# Interface substitutions in an antibody Fv against bacterial ribosomal protein bS16

A glutamate gives this site a negative handle amid several lysines, an evident partner for a basic side chain. It belongs to bS16, a protein of the small subunit of the bacterial ribosome. The binder is an antibody Fv with a heavy chain (HC) and a light chain (LC).

Target sequence: MAVKIRLQRYGSKKRPFYRLVAADSRNKRDGRYLEIIGTYNPLTEPATVKIDEDKAQRWLAEGAQVTDTVKNLFKNAGITKKVN

Starting binder sequence: VH: QVQLVQSGAEVKKPGSSVKVSCKASGGTLNYAPISWVRQAPGQGLEWMGWIVILLGKPNYAQKFQGRVIITADESSNTAYMELNSLKSEDTAVYYCAKDRYERKRRGVLSYSYALDIWGQGTMVTVSS VL: DIVLTQTPLSLPVSLGDQASISCRSSQSLVNSKGNNLLHWYLQKPGQSPKLLIYKASNRASGVPDRFSGSGSGTDFTLKISRVEAEDLGVYFCSQSLNVYNITFGAGTKLELK

Backbone model:
Amino acid sequence: MAVKIRLQRYGSKKRPFYRLVAADSRNKRDGRYLEIIGTYNPLTEPATVKIDEDKAQRWLAEGAQVTDTVKNLFKNAGITKKVN
Amino acid sequence: QVQLVQSGAEVKKPGSSVKVSCKASGGTLNYAPISWVRQAPGQGLEWMGWIVILLGKPNYAQKFQGRVIITADESSNTAYMELNSLKSEDTAVYYCAKDRYERKRRGVLSYSYALDIWGQGTMVTVSS
Amino acid sequence: DIVLTQTPLSLPVSLGDQASISCRSSQSLVNSKGNNLLHWYLQKPGQSPKLLIYKASNRASGVPDRFSGSGSGTDFTLKISRVEAEDLGVYFCSQSLNVYNITFGAGTKLELK
């Protein structure tokens, strides 16, 4: 099973909420996920991205692939894959 | 070194529509807000709306609600602004701009909507 | 709408002068975390705007230290300690307290006497 870390939209049309998720790469973009790694809440003041680094590192260590967008997001948030 | 490169100048007739593109290069901004701001000749700046390219639904300024459509194409790292039912008062330079992020701590980013990087601008002229 | 009023609208200077530009907001720009969501931009002739100061007092990357921002709540000031030729242009303040209705001041033109 190939795992991908991606952004997933959910919530209502009027109040969207976004998650960073680990998911089976074969699943639909807004479908099932294995674990929530982080959140993006556009309705907070200020708008905030929060990433659980321990969860992110575990999935990266297990060989999860990341999209270019997620790679850049991790870099800007100060999260890099540990290579030990 | 993110750069925003916009499509070229356009001349339009009243009642028509225009669609301006804004491509990010030198990095991806699919998760960051990108705003559209216009400036009529000799005038100040007017915010039109923003979108997060990857995360979808745009937010519009009330003045433009119903006339502006802001969209994105994730695969090309490009945002678009379409303005419908053009009038002579819509003659302006249209800018896209990237919001500044701030790392609060490892794993936490916040956005203050201070417009850090601007495209070069696209002149749209509406004349009969 | 949050209205931003800049004064003066035109500011003639000689090179080397100190310049001071005011931005007054129709309501407080302090968010729930205590930050003032007021930003300053410079637009040189024929160019895109450039961010100078964010959150009232923080200089953007590459902005010389002769630029400083101050103020809180409703009253904000941008100062230039010694005006240089590259500083000429139009200065705008902007608020992002309401992210669904971002607004700008009308601008202050900094120009040579």

Numbering is sequential along each chain. The glutamate is target Glu53, which HC Arg106 meets with a salt bridge in the starting model. Nearby, the HC CDR3 runs alongside target residues 47–51, while CDR1 and CDR2 reach the 69–77 helix and a patch around Tyr18 and Tyr40. Structures and outcomes alike are computed, judged at the modelled interface rather than measured; whether any design really binds is unknown.

## 1. HC Ser110→Glu + LC Val99→Pro

This pair is worth a look, because it is predicted to improve binding to the target. In CDR-H3, Ser110 rests against target Pro46, and Glu110 still does. In CDR-L3, Val99 has no steady contact, whereas Pro99 grazes target Glu45. LC Lys33 also reaches Pro46. These changes are small and don't clearly explain the gain. Both substitutions carry forward into the new parent.

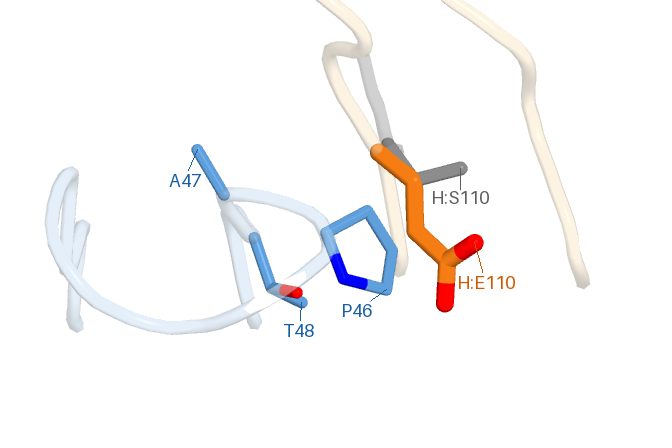
HC Ser110→Glu near target Pro46, Ala47 and Thr48, with the old side chain gray, the new one orange and the target's residues blue. Throughout, dashed lines are the polar contacts of just the one model drawn; the text follows the consensus of the predictions, so the two can differ.

## 2. HC Leu109→Lys + LC Pro99→Leu

Introduced into the parent, this pair produces a large predicted loss in binding to the target. In CDR-H3, Leu109 lies against target Val49, Asn76 and Ala77, and its backbone pairs with that of Val49. LC Pro99 only grazes Glu45. The variant's placement is unreliable, so its new contacts can't be read. A charged lysine probably suits this largely nonpolar pocket poorly. The parent stays.

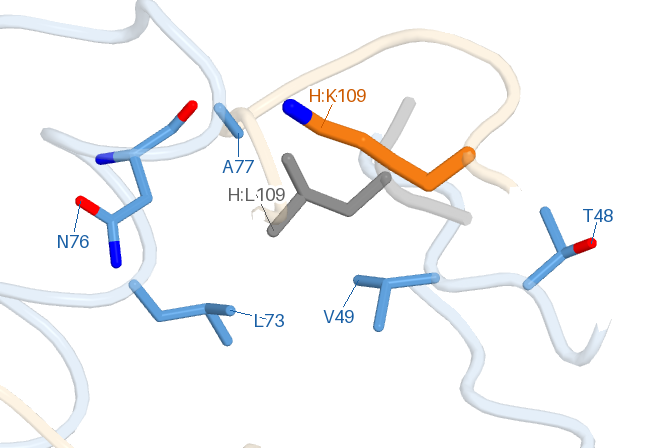
HC Leu109→Lys, laid onto the earlier design's pose, near target Thr48, Val49, Leu73, Asn76 and Ala77.

## 3. HC Tyr31→Ser + LC Tyr100→Arg

As for this pair, the binder ends up with far better predicted binding. In CDR-H1, Tyr31 covers target Thr69, Asn72 and Leu73 and hydrogen-bonds to Asn72 and Asn76. The smaller Ser31 keeps both hydrogen bonds and the Leu73 contact, while its backbone bonds to Tyr40. In CDR-L3, Arg100 keeps Tyr100's contact with Leu43 and adds a hydrogen bond to the backbone of Lys14. The added polar contacts may help, but the two effects aren't separated. Both substitutions join the parent.

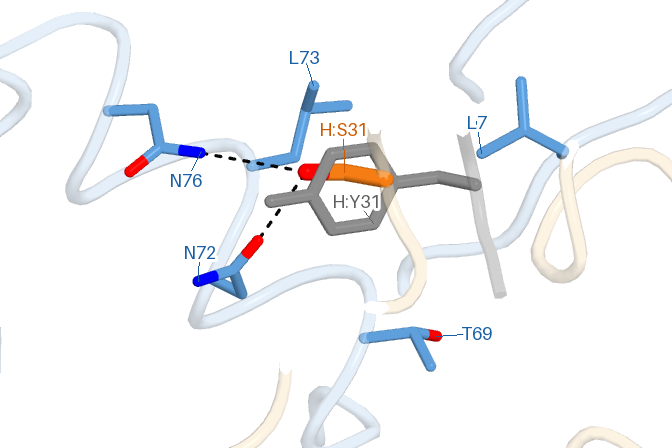
HC Tyr31→Ser near target Leu7, Thr69, Asn72, Leu73 and Asn76.

## 4. HC Arg103→Gly + HC Leu109→Phe + LC Leu97→Phe

This trio is worth a look, because it is predicted to impair binding badly. In CDR-H3, Arg103 hydrogen-bonds to the backbone of target Lys75 and Asn76 and touches Ala77; Gly103 does none of this. Phe109 keeps Leu109's contacts and adds Leu73. LC residue 97, in CDR-L3, grazes Glu45 either way. Losing the arginine side chain is the likeliest reason, though the round doesn't isolate it. The parent stays.

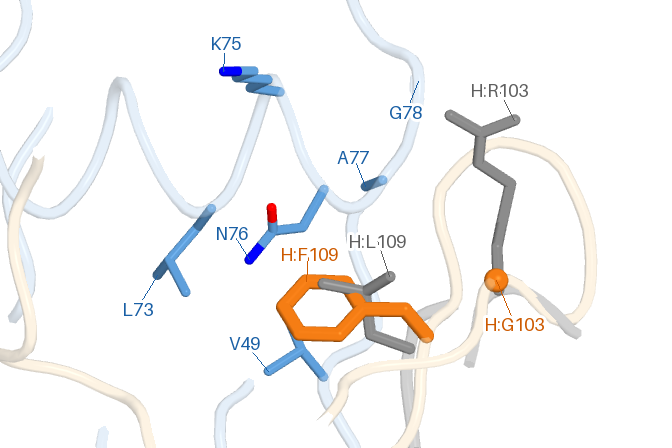
HC Leu109→Phe and Arg103→Gly near target Val49, Leu73, Lys75, Asn76, Ala77 and Gly78.

## 5. HC Ser31→Phe + HC Tyr111→Phe

Introduced into the parent, this pair produces no net change in predicted binding. Phe31 gives up Ser31's hydrogen bonds to target Asn72 and Asn76 but lies against both, along with Leu73. In CDR-H3, Phe111 keeps Tyr111's contacts with Tyr40 and Ala47 and its backbone pairing with Ala47, and adds Val49. Greater nonpolar contact may offset the lost polar contacts. The parent stays as it was.

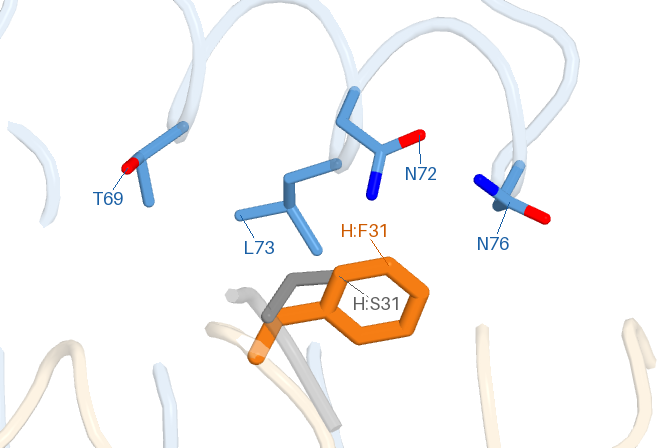
HC Ser31→Phe near target Thr69, Asn72, Leu73 and Asn76.

## 6. HC Leu55→Met + HC Arg103→Thr

As for this pair, the binder ends up with far worse predicted binding. In CDR-H2, Leu55 fills a patch formed by target Leu7, Tyr18, Tyr40 and Pro42; Met55 reaches only the two tyrosines. Thr103 keeps the hydrogen bond to the Asn76 backbone but loses the one to Lys75. Thinner contact at both positions fits the loss, without showing which matters more. The parent stays.

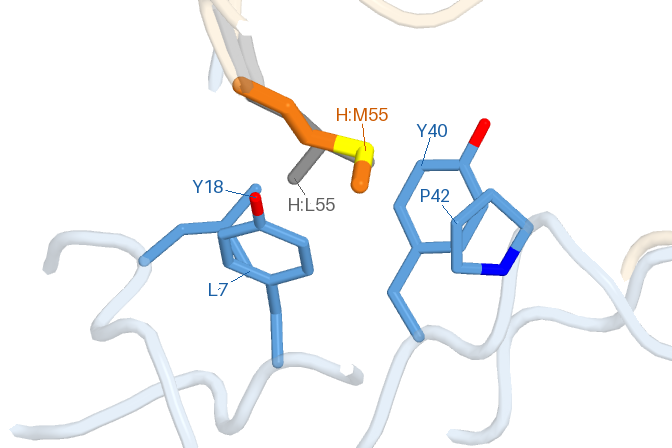
HC Leu55→Met near target Leu7, Tyr18, Tyr40 and Pro42.

## 7. HC Ser31→Arg + HC Arg106→Asn

This pair is worth a look, because it is predicted to impair binding severely. In the parent, Ser31 bonds to target Asn72 and Asn76, and Arg106, in CDR-H3, forms the salt bridge with Glu53 and a hydrogen bond to the Gly78 backbone. The variant has no dependable pose. Neutral Asn106 can't form that salt bridge, a plausible part of the loss. The parent stays.

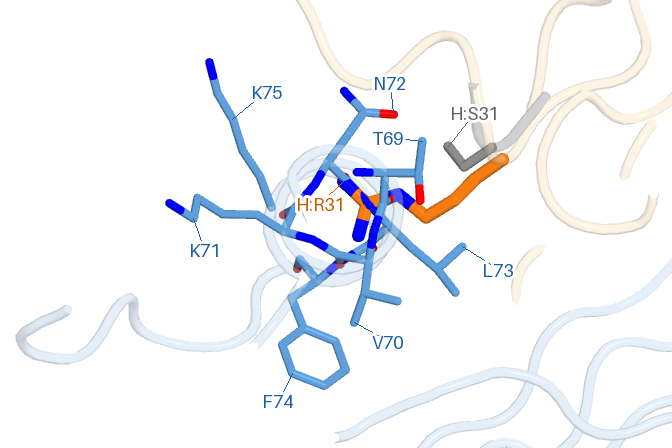
HC Ser31→Arg, laid onto the earlier design's pose, near target Thr69, Val70, Lys71, Asn72, Leu73, Phe74 and Lys75.

## 8. HC Tyr101→Arg + HC Gly107→Phe + HC Tyr113→Phe

Introduced into the parent, this CDR-H3 trio produces a large predicted loss in binding. Tyr101 leans on target Asn76, Gly107 pairs through its backbone with Ile51 and Ala77, and Tyr113 hydrogen-bonds to the Pro42 backbone. The new contacts are too uncertain to read. A bulky Phe107 may crowd a place where glycine sits close to the target, but three changes came together. The parent stays.

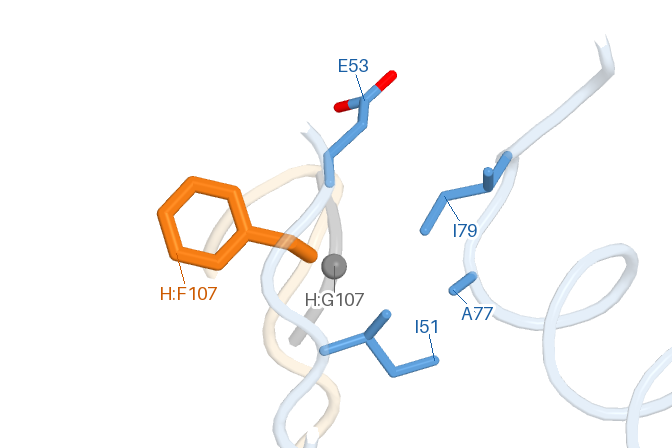
HC Gly107→Phe near target Ile51, Glu53, Ala77 and Ile79.

## 9. HC Leu29→Ile + HC Arg106→Lys + HC Val108→Ala

As for this trio, the binder ends up with far worse predicted binding. Lys106 stays against target Glu53, but the salt bridge and the Gly78 hydrogen bond are gone. In CDR-H1, Ile29 loses a marginal contact with Asn72; in CDR-H3, Ala108 loses a slight one with Lys50. The weakened Glu53 interaction is the clearest candidate, not a proven cause. The parent stays.

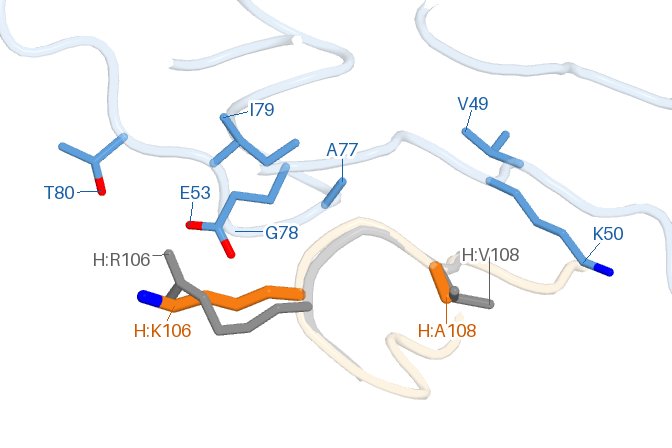
HC Arg106→Lys and Val108→Ala near target Val49, Lys50, Glu53, Ala77, Gly78, Ile79 and Thr80.

## 10. HC Leu29→Thr + HC Arg103→Trp

This pair is worth a look, because it is predicted to impair binding greatly. Leu29 has only a marginal contact with target Asn72, whereas Arg103 holds the backbone of Lys75 and Asn76. The variant's pose can't be trusted. Trp103 is large but lacks arginine's charge and most of its hydrogen-bonding capacity, which may explain some of the loss. The parent stays.

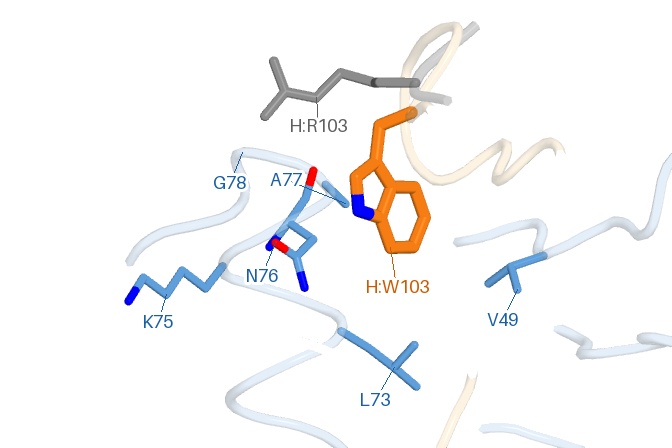
HC Arg103→Trp near target Val49, Leu73, Lys75, Asn76, Ala77 and Gly78.

## 11. HC Arg103→Lys + HC Leu109→Gly

Introduced into the parent, this pair produces a large predicted loss in binding. Lys103 keeps the positive charge, while Gly109 removes the side chain that lies against target Val49, Asn76 and Ala77. No reliable pose shows what remains. The lost nonpolar surface is a likely contributor, though the lysine's share is unknown. The parent stays.

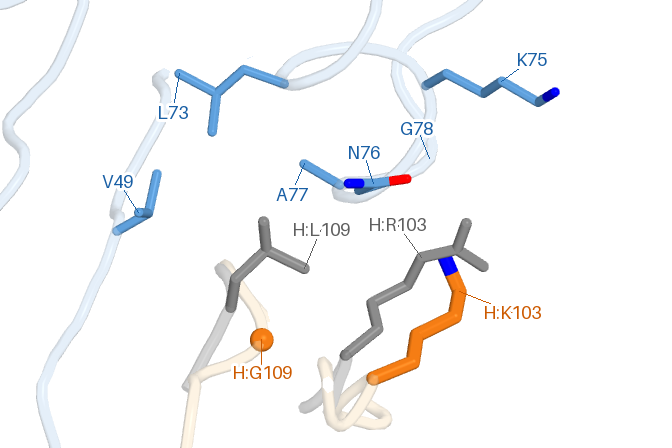
HC Leu109→Gly and Arg103→Lys, laid onto the earlier design's pose, near target Val49, Leu73, Lys75, Asn76, Ala77 and Gly78.

## 12. HC Leu55→Phe + HC Asn59→Ala

As for this CDR-H2 pair, the binder ends up with far worse predicted binding. Phe55 touches only target Tyr18, losing Leu7, Tyr40 and Pro42, and Ala59 drops a slight contact with Leu43. LC Arg100 also loses its hydrogen bond to the Lys14 backbone. The larger ring probably fits the leucine's patch poorly. The parent stays.

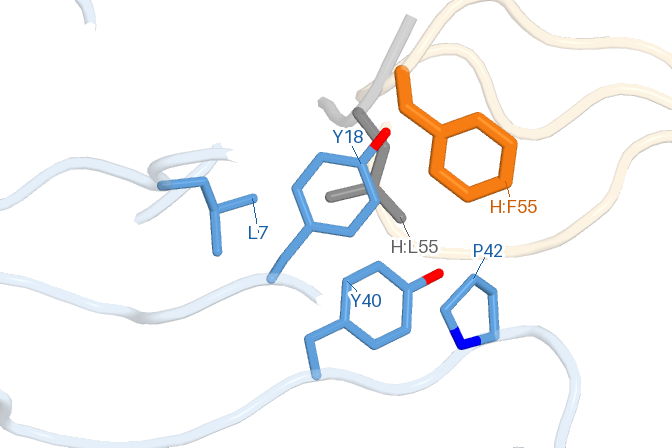
HC Leu55→Phe near target Leu7, Tyr18, Tyr40 and Pro42.

## 13. HC Pro33→Thr + HC Gly107→Asp

This pair is worth a look, because it is predicted to impair binding strongly. In CDR-H1, Pro33 just reaches target Tyr40; Gly107 makes its backbone pairings with Ile51 and Ala77. The variant's contacts are unresolved. Asp107 puts a charge beside nonpolar residues, a possible reason for the loss. The parent stays.

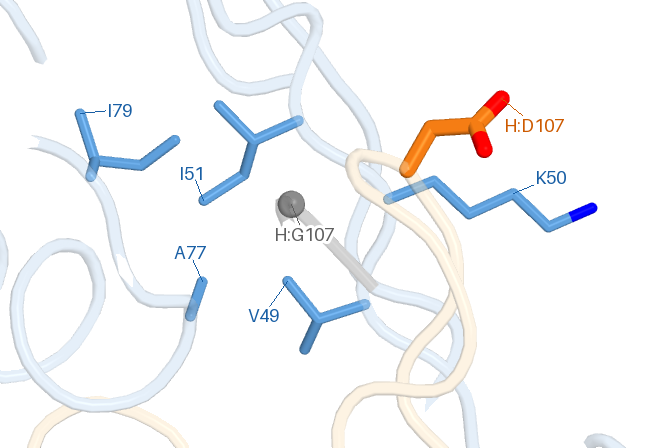
HC Gly107→Asp, laid onto the earlier design's pose, near target Val49, Lys50, Ile51, Ala77 and Ile79.

## 14. HC Pro33→Tyr + HC Arg103→Thr + LC Arg100→Leu

Introduced into the parent, this trio produces a large predicted loss in binding. Both arginines hydrogen-bond to target backbone: HC Arg103 at Lys75 and Asn76, LC Arg100 at Lys14. The variant's pose is unreliable. Leu100 can't replace its bond, and the shorter Thr103 may not reach as far, but the causes can't be separated. The parent stays.

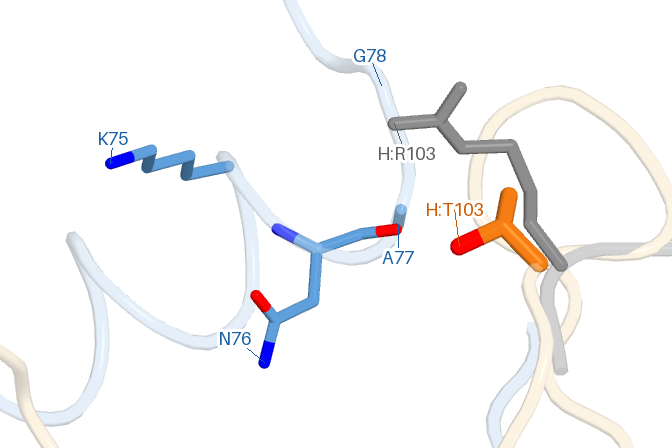
HC Arg103→Thr, laid onto the earlier design's pose, near target Lys75, Asn76, Ala77 and Gly78.

## 15. HC Val52→Ile + HC Gly56→Asp + HC Tyr111→Phe

As for this trio, the binder ends up with better predicted binding. In CDR-H2, Ile52 keeps Val52's contact with target Tyr40, while Asp56, replacing a glycine with no steady contact, forms a salt bridge with Arg9 and a hydrogen bond to Tyr18. Phe111 retains its neighbors and adds Pro42. Ser31 loses its bonds to Asn72 and Asn76. The new charge pairing plausibly helps, but isn't isolated. All three substitutions carry forward.

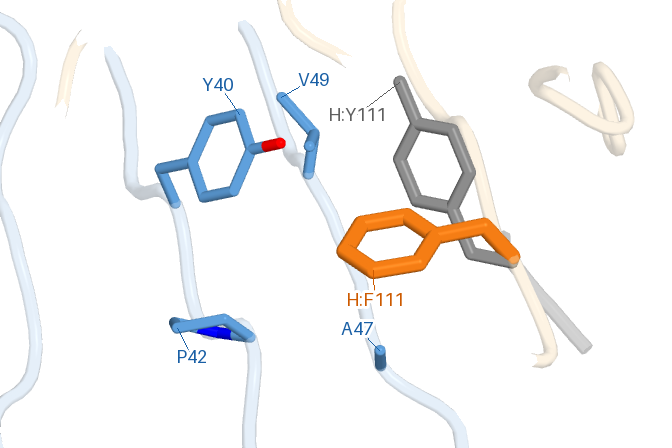
HC Tyr111→Phe near target Tyr40, Pro42, Ala47 and Val49.

The best design overall is this last one, predicted to bind far better than the starting binder.

Final binder sequence: VH: QVQLVQSGAEVKKPGSSVKVSCKASGGTLNSAPISWVRQAPGQGLEWMGWIIILLDKPNYAQKFQGRVIITADESSNTAYMELNSLKSEDTAVYYCAKDRYERKRRGVLEFSYALDIWGQGTMVTVSS VL: DIVLTQTPLSLPVSLGDQASISCRSSQSLVNSKGNNLLHWYLQKPGQSPKLLIYKASNRASGVPDRFSGSGSGTDFTLKISRVEAEDLGVYFCSQSLNPRNITFGAGTKLELK

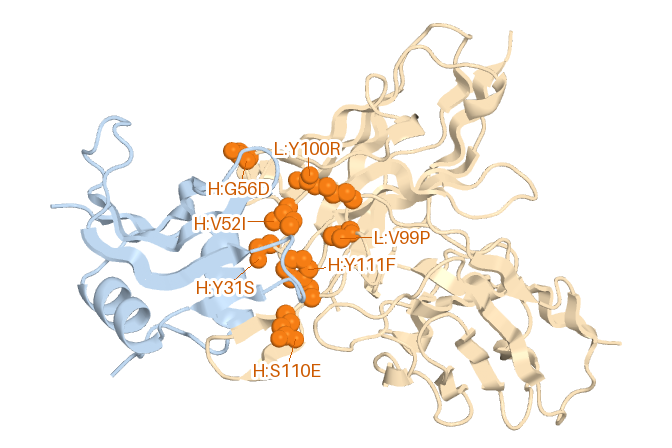
The whole final complex, with the target pale blue, the binder pale orange and the side chains that differ from the start shown as orange spheres.

## What this target wants from a binder

The predictions favor an HC-led interface. Arginine at HC 106 suits target Glu53; asparagine and lysine both appear in much weaker variants. Arginine at HC 103 suits the backbone at Lys75 and Asn76, and every variant replacing it fares far worse, always alongside other changes. Leucine suits HC 55 and HC 109, where nonpolar contact dominates: methionine or phenylalanine at 55, and lysine or glycine at 109, accompany large losses. Phenylalanine at 109 keeps its contacts, so its own effect stays open.

Glycine at HC 107 is best left alone, since both bulky and charged replacements coincide with losses. HC 31 is more tolerant: serine and phenylalanine both appear in well-predicted designs, though arginine does not. HC 111 accepts tyrosine or phenylalanine. An acidic residue at HC 56, facing Arg9, and an arginine at LC 100, reaching the Lys14 backbone, are promising, but each arrived with other substitutions. The predictions favor keeping these anchors and avoiding lost charge pairs, or charge set into the nonpolar contacts.